# Shaping a Minibinder Against a CYTH Domain Protein

We start with a helical minibinder of 94 residues, which lays its second and third helices against a CYTH domain protein from Pirellulaceae.

Target: MSQYEVELKFPVADLAALRTQLIDRGARPLGIQQHRDTYYNHPCRDFAQTHEALRIRRVDDQPMITYKGAKLDSPVKTRIELEWALGAGDADGSNTEALLVHLGFRRVAEVAKQRESFAVQPEAPSSELTVTLDDVQRVGTYAEIECIAEADGIERAQEYVQAFAESLGLQNPEKRSYLRMLLQADA

Starting design: SKYTNEELNEMRDELIAEAEKLAERVEERIKKGINLAENEAAMGQLKIVQLALELAKESDDKEGKEMVVKPIREFLKQFKKNLEEAEAADAAAS

Structure prediction before any mutation:
């Protein structure tokens, strides 16, 4: 039931060049989406200090909710991720936002981006790698390489994500979340 | 606050258990195909409640815990009442 997100993020000056490289390697395009991510903080703990995240993500106006647990101490960002669509009963996410506020959660900020996603068929891990090319409003342009793993597959996923990033020539991973970078730019 | 930290922890743990039981009942209705959109939304609400309570376990902030525990208790009380009414309506229709 618990799934871990394993990811690396890199600043990328030329997203088009990286896109060409991915296509030349046979990565499968998954499409382009507009994301509006509204982040919330818990009343008992400060997610800025614990490195957790809770957001309502609206993908082309269709809402889902994501919780990301505290990061494990590792060179590749690794943490529990829980995610589900809000569905027809909450078509714009406003009912879920009202519930969060009622339960004491506090709105922090909104991160907006255009994301183009690619699937890369794995040889080693049990699930695909996802590579995203992100144009993030007020933050910049980045790539993320992600794999989802169960607890017993985390190390293999970390190795695969690292190896794939190296094969693309990506260096100097960015450790901050887009939310953290946005908040620092606004300060 | 009129509650001690220990009392809030006990209330929190009781609410976690109640939310789990309610989630099992809602999942059963989803498996039977009953009012899928409504019951899937209800399951999402219970997941949020469970998350809020679980994250309160790692805190010594009594006031913060009270801000989570008290509204969840009222929410689950109403949730349970609504679920019981829906279950009764299902039995009457069969």
């Amino acid at each position: 039931m618990s799934q871990y997100e394993v990811e690396l993020k890199f600043p990328v000056a030329d997203l088009a060049a990286l896109r060409t490289q991915l296509i030349d390697r046979g990565a499968r395009p998954l499409g382009i989406q507009q994301h509006r991510d509204t982040y919330y903080n818990h009343p008992c703990r400060d997610f800025a200090q614990t490195h957790e995240a809770l957001r309502i993500r609206r993908v082309d106006d269709q809402p889902m909710i994501t919780y990301k647990g505290a990061k494990l101490d590792s060179p590749v960002k690794t943490r529990i991720e829980l995610e589900w669509a809000l569905g027809a009963g909450d078509a714009d996410g406003s009912n879920t936002e009202a519930l969060l506020v009622h339960l004491g959660f506090r709105r922090v900020a909104e991160v907006a981006k255009q994301r183009e996603s690619f699937a890369v068929q794995p040889e080693a891990p049990s699930s695909e790698l996802t590579v995203t090319l992100d144009d993030v409003q007020r933050v910049g342009t980045y790539a993320e390489i992600e794999c989802i793993a169960e607890a017993d597959g985390i190390e293999r996923a970390q190795e695969y994500v690292q190896a794939f990033a190296e094969s693309l020539g990506l260096q100097n991973p960015e450790k901050r979340s887009y939310l953290r970078m946005l908040l620092q730019a606004d300060a | 606050s009129k509650y001690t930290n220990e009392e809030l922890n006990e209330m929190r743990d009781e609410l976690i258990a109640e939310a789990e039981k309610l989630a099992e009942r809602v999942e059963e209705r989803i498996k039977k195909g009953i009012n899928l959109a409504e019951n899937e939304a209800a399951m999402g609400q219970l997941k949020i409640v469970q998350l809020a309570l679980e994250l309160a376990k790692e805190s010594d902030d009594k006031e913060g815990k009270e801000m989570v525990v008290k509204p969840i208790r009222e929410f689950l009380k109403q949730f349970k009442k609504n679920l019981e009414e829906a279950e009764a309506a299902d039995a009457a229709a069969s």

Every structure here is modelled, and every effect comes from a computed assessment of that interface, not from measurement.

On the binder's helix 2, Ile48 sits among the target's Ile65, Trp84 and Leu99, while the binder's Ala52 and Leu55 make backbone hydrogen bonds to target His42 and Arg45. Helix 3 runs past the target's Pro43, His102, Leu103 and Leu99. Each variant is built on the best design so far, the current lead, and compared with it.

## 1. I72L

We begin on helix 3, where the binder's Ile72 rests against target Leu103. With leucine, predicted binding is sharply reduced. The Leu103 contact survives, but helix 2 loses its backbone hydrogen bonds to target His42 and Arg45. Leucine's different branching may disturb how the helices sit.

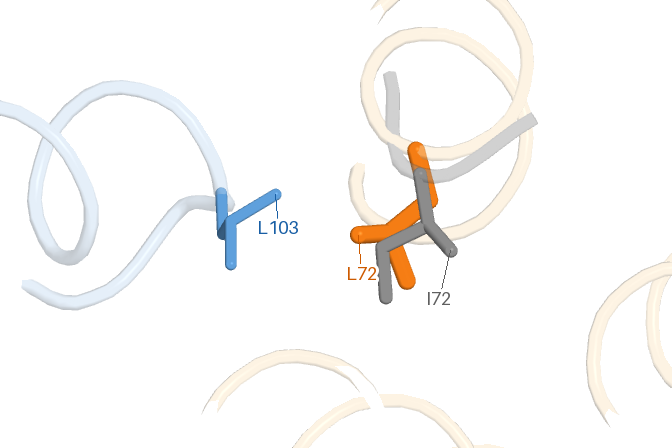
I72L beside target Leu103, with the old side chain gray, the new one orange and target residues blue. In every panel, a dashed line is a polar contact in that particular model; only those that persist from model to model count as bonds in the text.

## 2. M67T

The binder's Met67, also on helix 3, only grazes target Leu103. Threonine comes out ahead in the prediction, and this variant becomes the current lead. It lightly touches target Pro43, Leu103 and Gly104, while binder Ala37 gains contact with target Ala88. Perhaps a shorter side chain lets the binder settle better.

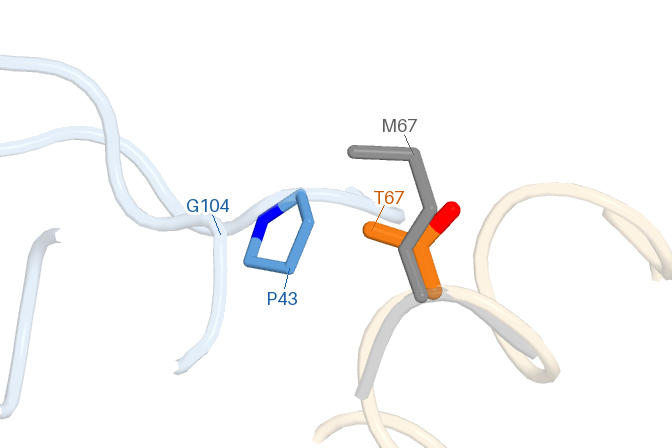
M67T with target Pro43 and Gly104.

## 3. L51M

On helix 2, the binder's Leu51 leans on target Tyr67. The methionine variant is expected to be a weaker binder. It keeps Tyr67 and adds target Leu54, so the contacts alone don't explain the loss.

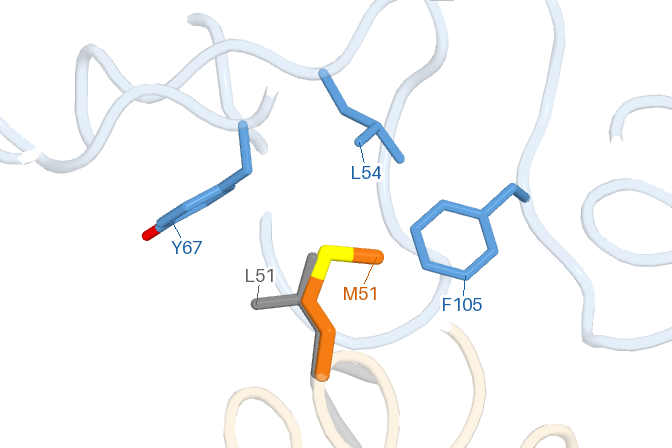
L51M among target Leu54, Tyr67 and Phe105.

## 4. K65N

In the current lead, Lys65 on helix 3 just brushes target Cys44. Asparagine reduces predicted binding. That light touch remains, but binder Leu55 loses its hydrogen bond to target Arg45, and binder Ser59 its packing against Cys44. The cost seems indirect.

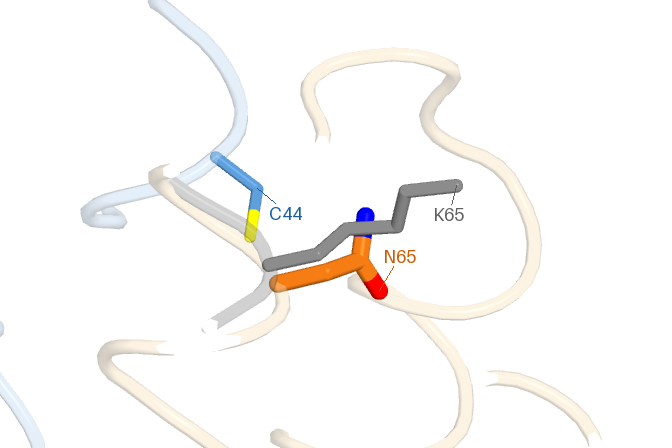
K65N next to target Cys44.

## 5. G44N

The binder's Gly44, on helix 2, scarcely reaches target Trp84. With asparagine, predicted binding is essentially unchanged, and glycine stays. The new side chain hydrogen-bonds to Trp84 and the backbone of target Leu86, and lies against Leu86. Those bonds may merely repay the cost of shedding water.

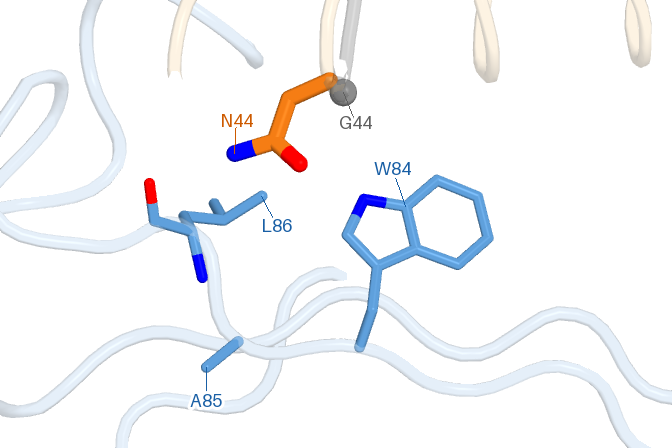
G44N with target Trp84, Ala85 and Leu86.

## 6. I72L

This mutation returns, now with Thr67 in the binder and Ile72 still against target Leu103. Again it comes out far behind in the prediction. Leucine keeps that contact, but binder Pro71 loses Leu103, and binder Ala37 loses target Ala88. The repeat suggests that leucine's shape fits poorly here.

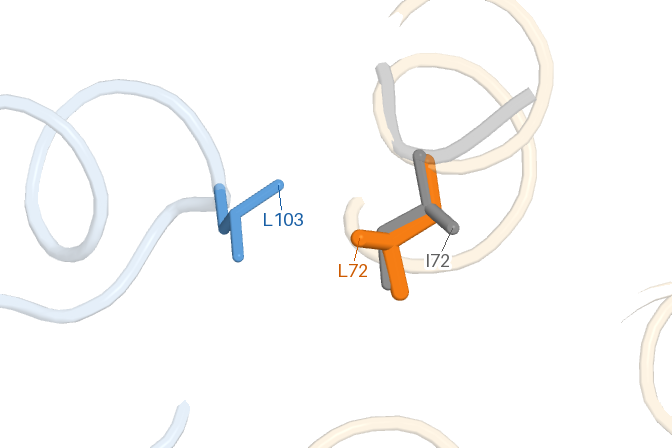
I72L facing target Leu103.

## 7. L51F

Next, an aromatic ring replaces the binder's Leu51, the neighbor of target Tyr67. Predicted binding is reduced. Phenylalanine contacts target Phe47, Tyr67 and Phe105, yet the backbone hydrogen bonds to target His42 and Arg45 disappear. Lodging the ring in this cluster may displace helix 2.

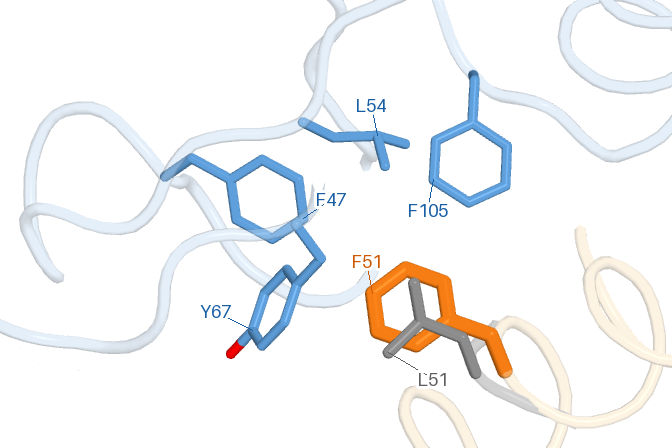
L51F among target Phe47, Leu54, Tyr67 and Phe105.

## 8. G44M and P71W

Here the binder changes at Gly44, which skims target Trp84, and at Pro71, which meets target His102 and Leu103 from helix 3. We expect a much weaker binder. Methionine lies against target Trp84 and Leu86, while tryptophan retains only His102. Its bulk may crowd the interface, but we can't separate the mutations.

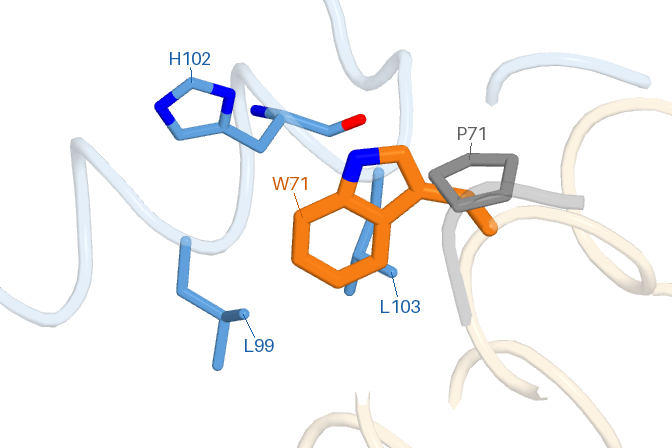
P71W with target Leu99, His102 and Leu103.

## 9. D61N

The binder's loop residue Asp61 makes glancing contact with target Pro43 and Cys44. Asparagine leaves predicted binding about level and isn't kept. The contacts are the same, so the negative charge probably matters little.

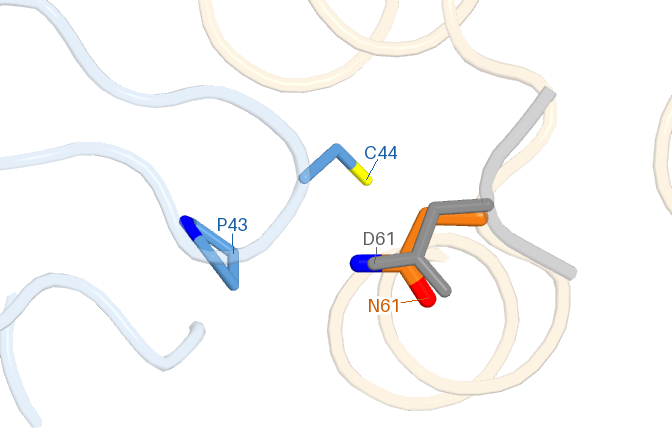
D61N near target Pro43 and Cys44.

## 10. F75W

On helix 3, the binder's Phe75 covers target Leu99. Tryptophan makes little difference to predicted binding, so phenylalanine remains. The larger ring still meets Leu99, while binder Pro71 loses its packing against target His102 and Leu103. Extra size apparently buys nothing.

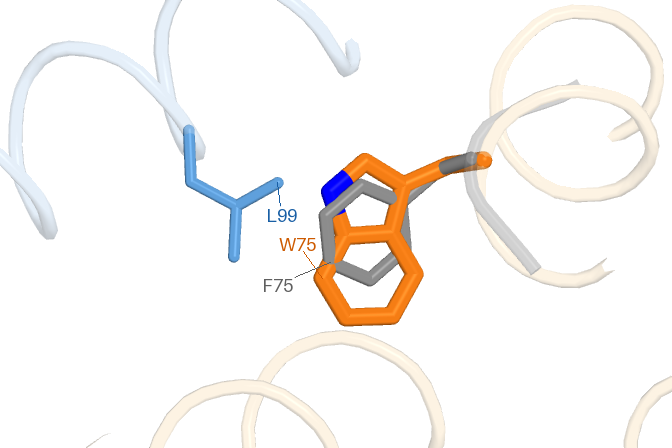
F75W beside target Leu99.

## 11. L55Y and A56L

On helix 2, the binder's Leu55 nestles among target His42, Arg45, Phe47 and Tyr67, and its neighbor Ala56 grazes target His42 and Cys44. Mutating both greatly reduces predicted binding. No reliable placement emerges, so we can't read new contacts. Tyrosine may overfill the pocket, though this pair alone can't show that.

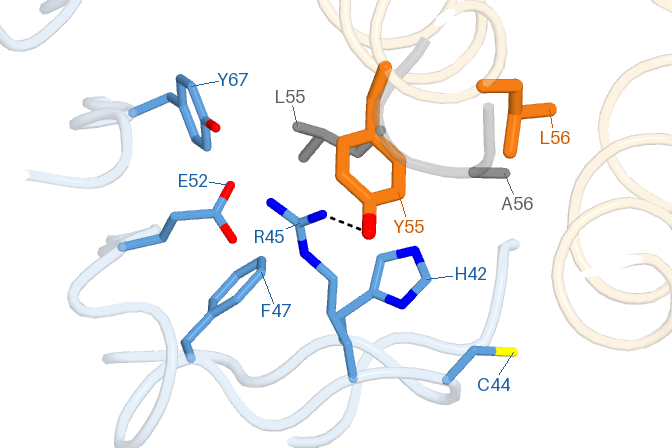
L55Y and A56L with target His42, Cys44, Arg45, Phe47, Glu52 and Tyr67.

## 12. Q45I

The binder's Gln45, on helix 2, lies along target Leu99. Isoleucine comes out behind in the prediction. It retains Leu99, but contacts with target Ala88 and Gly89 go, as does the salt bridge from binder Glu58 to target Arg45. Branching near the backbone may shift the helix.

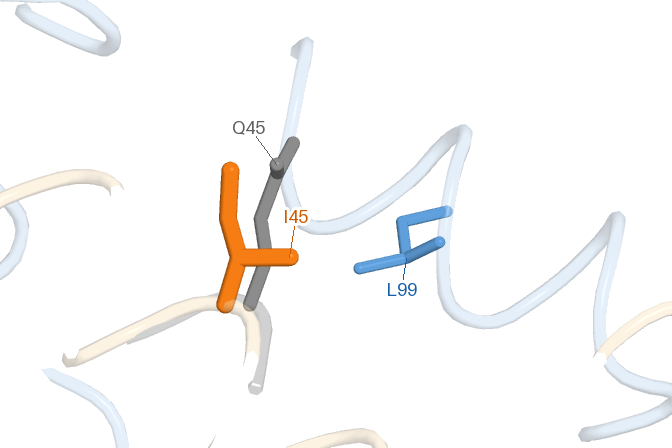
Q45I against target Leu99.

## 13. A41N and I48Q

Along the same helix, binder Ala41 touches target Gly89, and binder Ile48 sits among target Ile65, Trp84, Thr96 and Leu99. With both made polar, the variant is expected to be a far weaker binder. Its position on the target becomes uncertain. Burying glutamine in a largely hydrophobic patch is a plausible cause, but neither mutation is isolated.

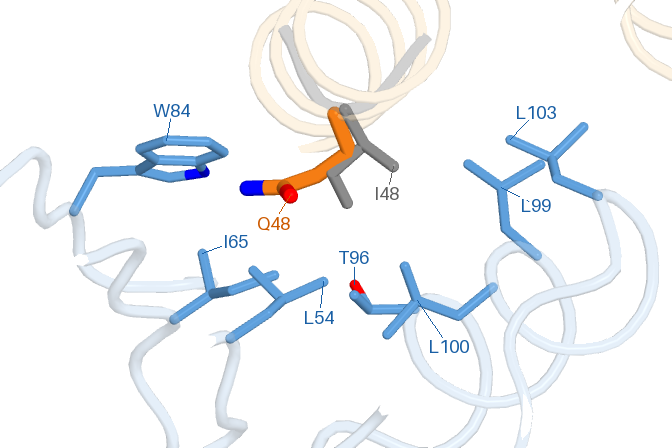
I48Q, laid onto the earlier design's pose, with target residues including Ile65, Trp84, Thr96 and Leu99.

## 14. N82D

The binder's Asn82, on helix 3, has no consistent contact with the target. Predicted binding is about the same with aspartate, and the current lead stands. Aspartate also stays clear, which probably explains why.

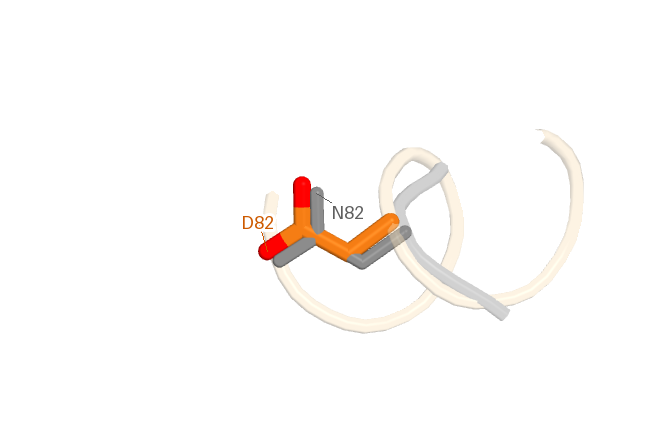
N82D, with no target residue close enough to draw.

## 15. A56L

Now the binder's Ala56, on the fringe of target His42 and Cys44, changes alone. Predicted binding hardly moves, and alanine stays. Leucine touches the same residues lightly, though binder Ser59 loses its hold on Cys44. This suggests that the loss in variant 11 came from L55Y, alone or in combination.

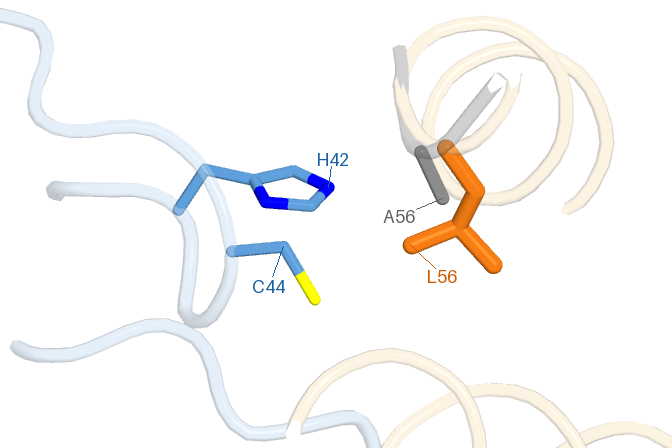
A56L near target His42 and Cys44.

## 16. P71G

The binder's Pro71 presses against target His102 and Leu103. With glycine, predicted binding is improved, and the mutation joins M67T in the current lead. Glycine only brushes those residues, so added packing isn't the reason. Removing proline may relieve strain in helix 3, and it frees a backbone NH for hydrogen bonding.

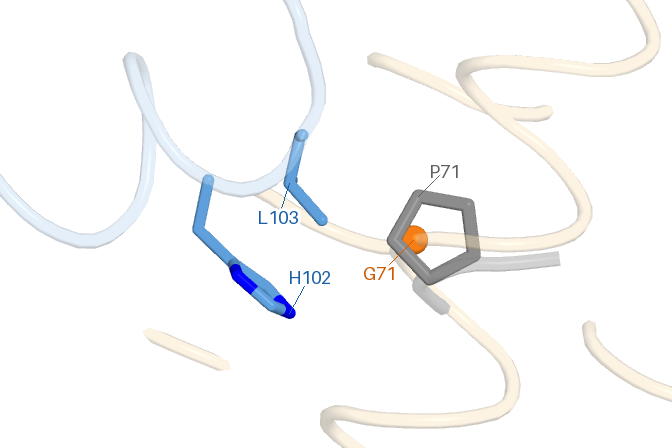
P71G with target His102 and Leu103.

## 17. K62V and I72A

Both mutations fall on the binder's helix 3, where Lys62 has no lasting target contact and Ile72 meets target Leu103. The pair comes out ahead in the prediction and is carried forward. Valine remains off the interface, alanine just reaches Leu103, and binder Val49 gains contact with target Leu99. A smaller residue at 72 may allow closer seating, but neither mutation can claim the credit alone.

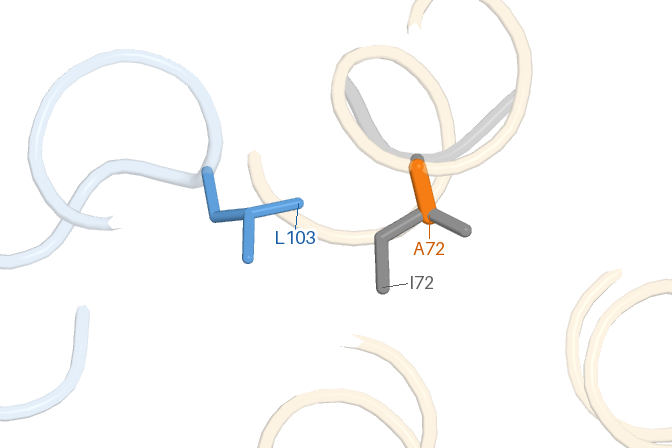
I72A beside target Leu103.

## 18. L51Y

We return to the binder's Leu51, against target Tyr67. With tyrosine, predicted binding is roughly unchanged, so leucine stays. The new ring contacts target Leu82 instead. Its hydroxyl may favor a different orientation, avoiding the disturbance seen with phenylalanine.

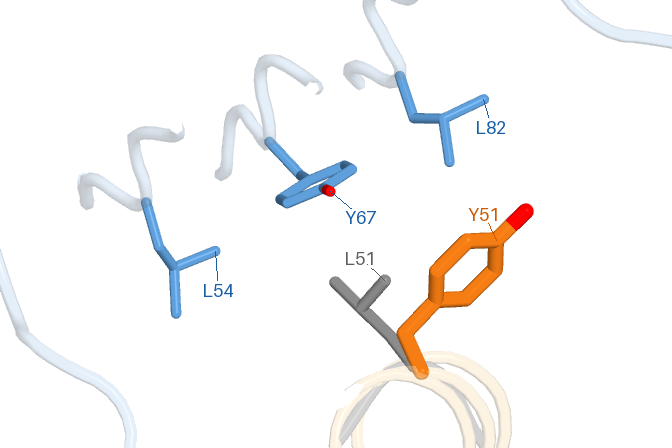
L51Y with target Leu54, Tyr67 and Leu82.

## The resulting design

The best design is variant 17, carrying K62V, M67T, P71G and I72A. It is expected to be a much stronger binder than the starting design, and its interface is modelled with confidence.

Final sequence: SKYTNEELNEMRDELIAEAEKLAERVEERIKKGINLAENEAAMGQLKIVQLALELAKESDDVEGKETVVKGAREFLKQFKKNLEEAEAADAAAS

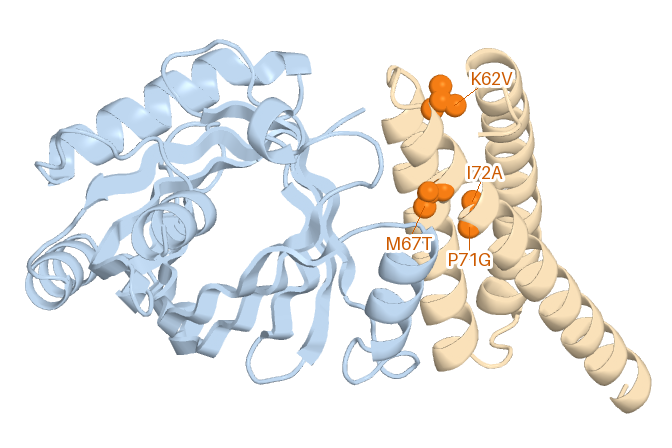
The whole final complex, with the target pale blue, the binder pale orange and side chains that differ from the start as orange spheres.

## What this target wants

The predictions favor a hydrophobic face on the binder's helix 2. Ile48 fills the patch around target Trp84 and Leu99, while binder Leu51 and Leu55 meet target Tyr67. Backbone hydrogen bonds from binder Ala52 and Leu55 hold the target's His42 and Arg45. Position 51 tolerates tyrosine but fares worse with methionine or phenylalanine, and position 45 prefers glutamine to isoleucine.

On helix 3, where all the retained mutations lie, the predictions favor small residues facing the target: Thr67, Gly71 and, in company with the outlying Val62, Ala72. In the final model, the backbone of binder Gly71 hydrogen-bonds to target His102, while binder Val68 and Phe75 supply hydrophobic contact with target Pro43 and Leu99.

They argue most strongly against leucine at binder position 72 and the pairs G44M with P71W, L55Y with A56L, and A41N with I48Q. Extra contacts alone don't ensure better predicted binding. What the predictions reward is keeping helix 2's anchors while trimming the helix beside it.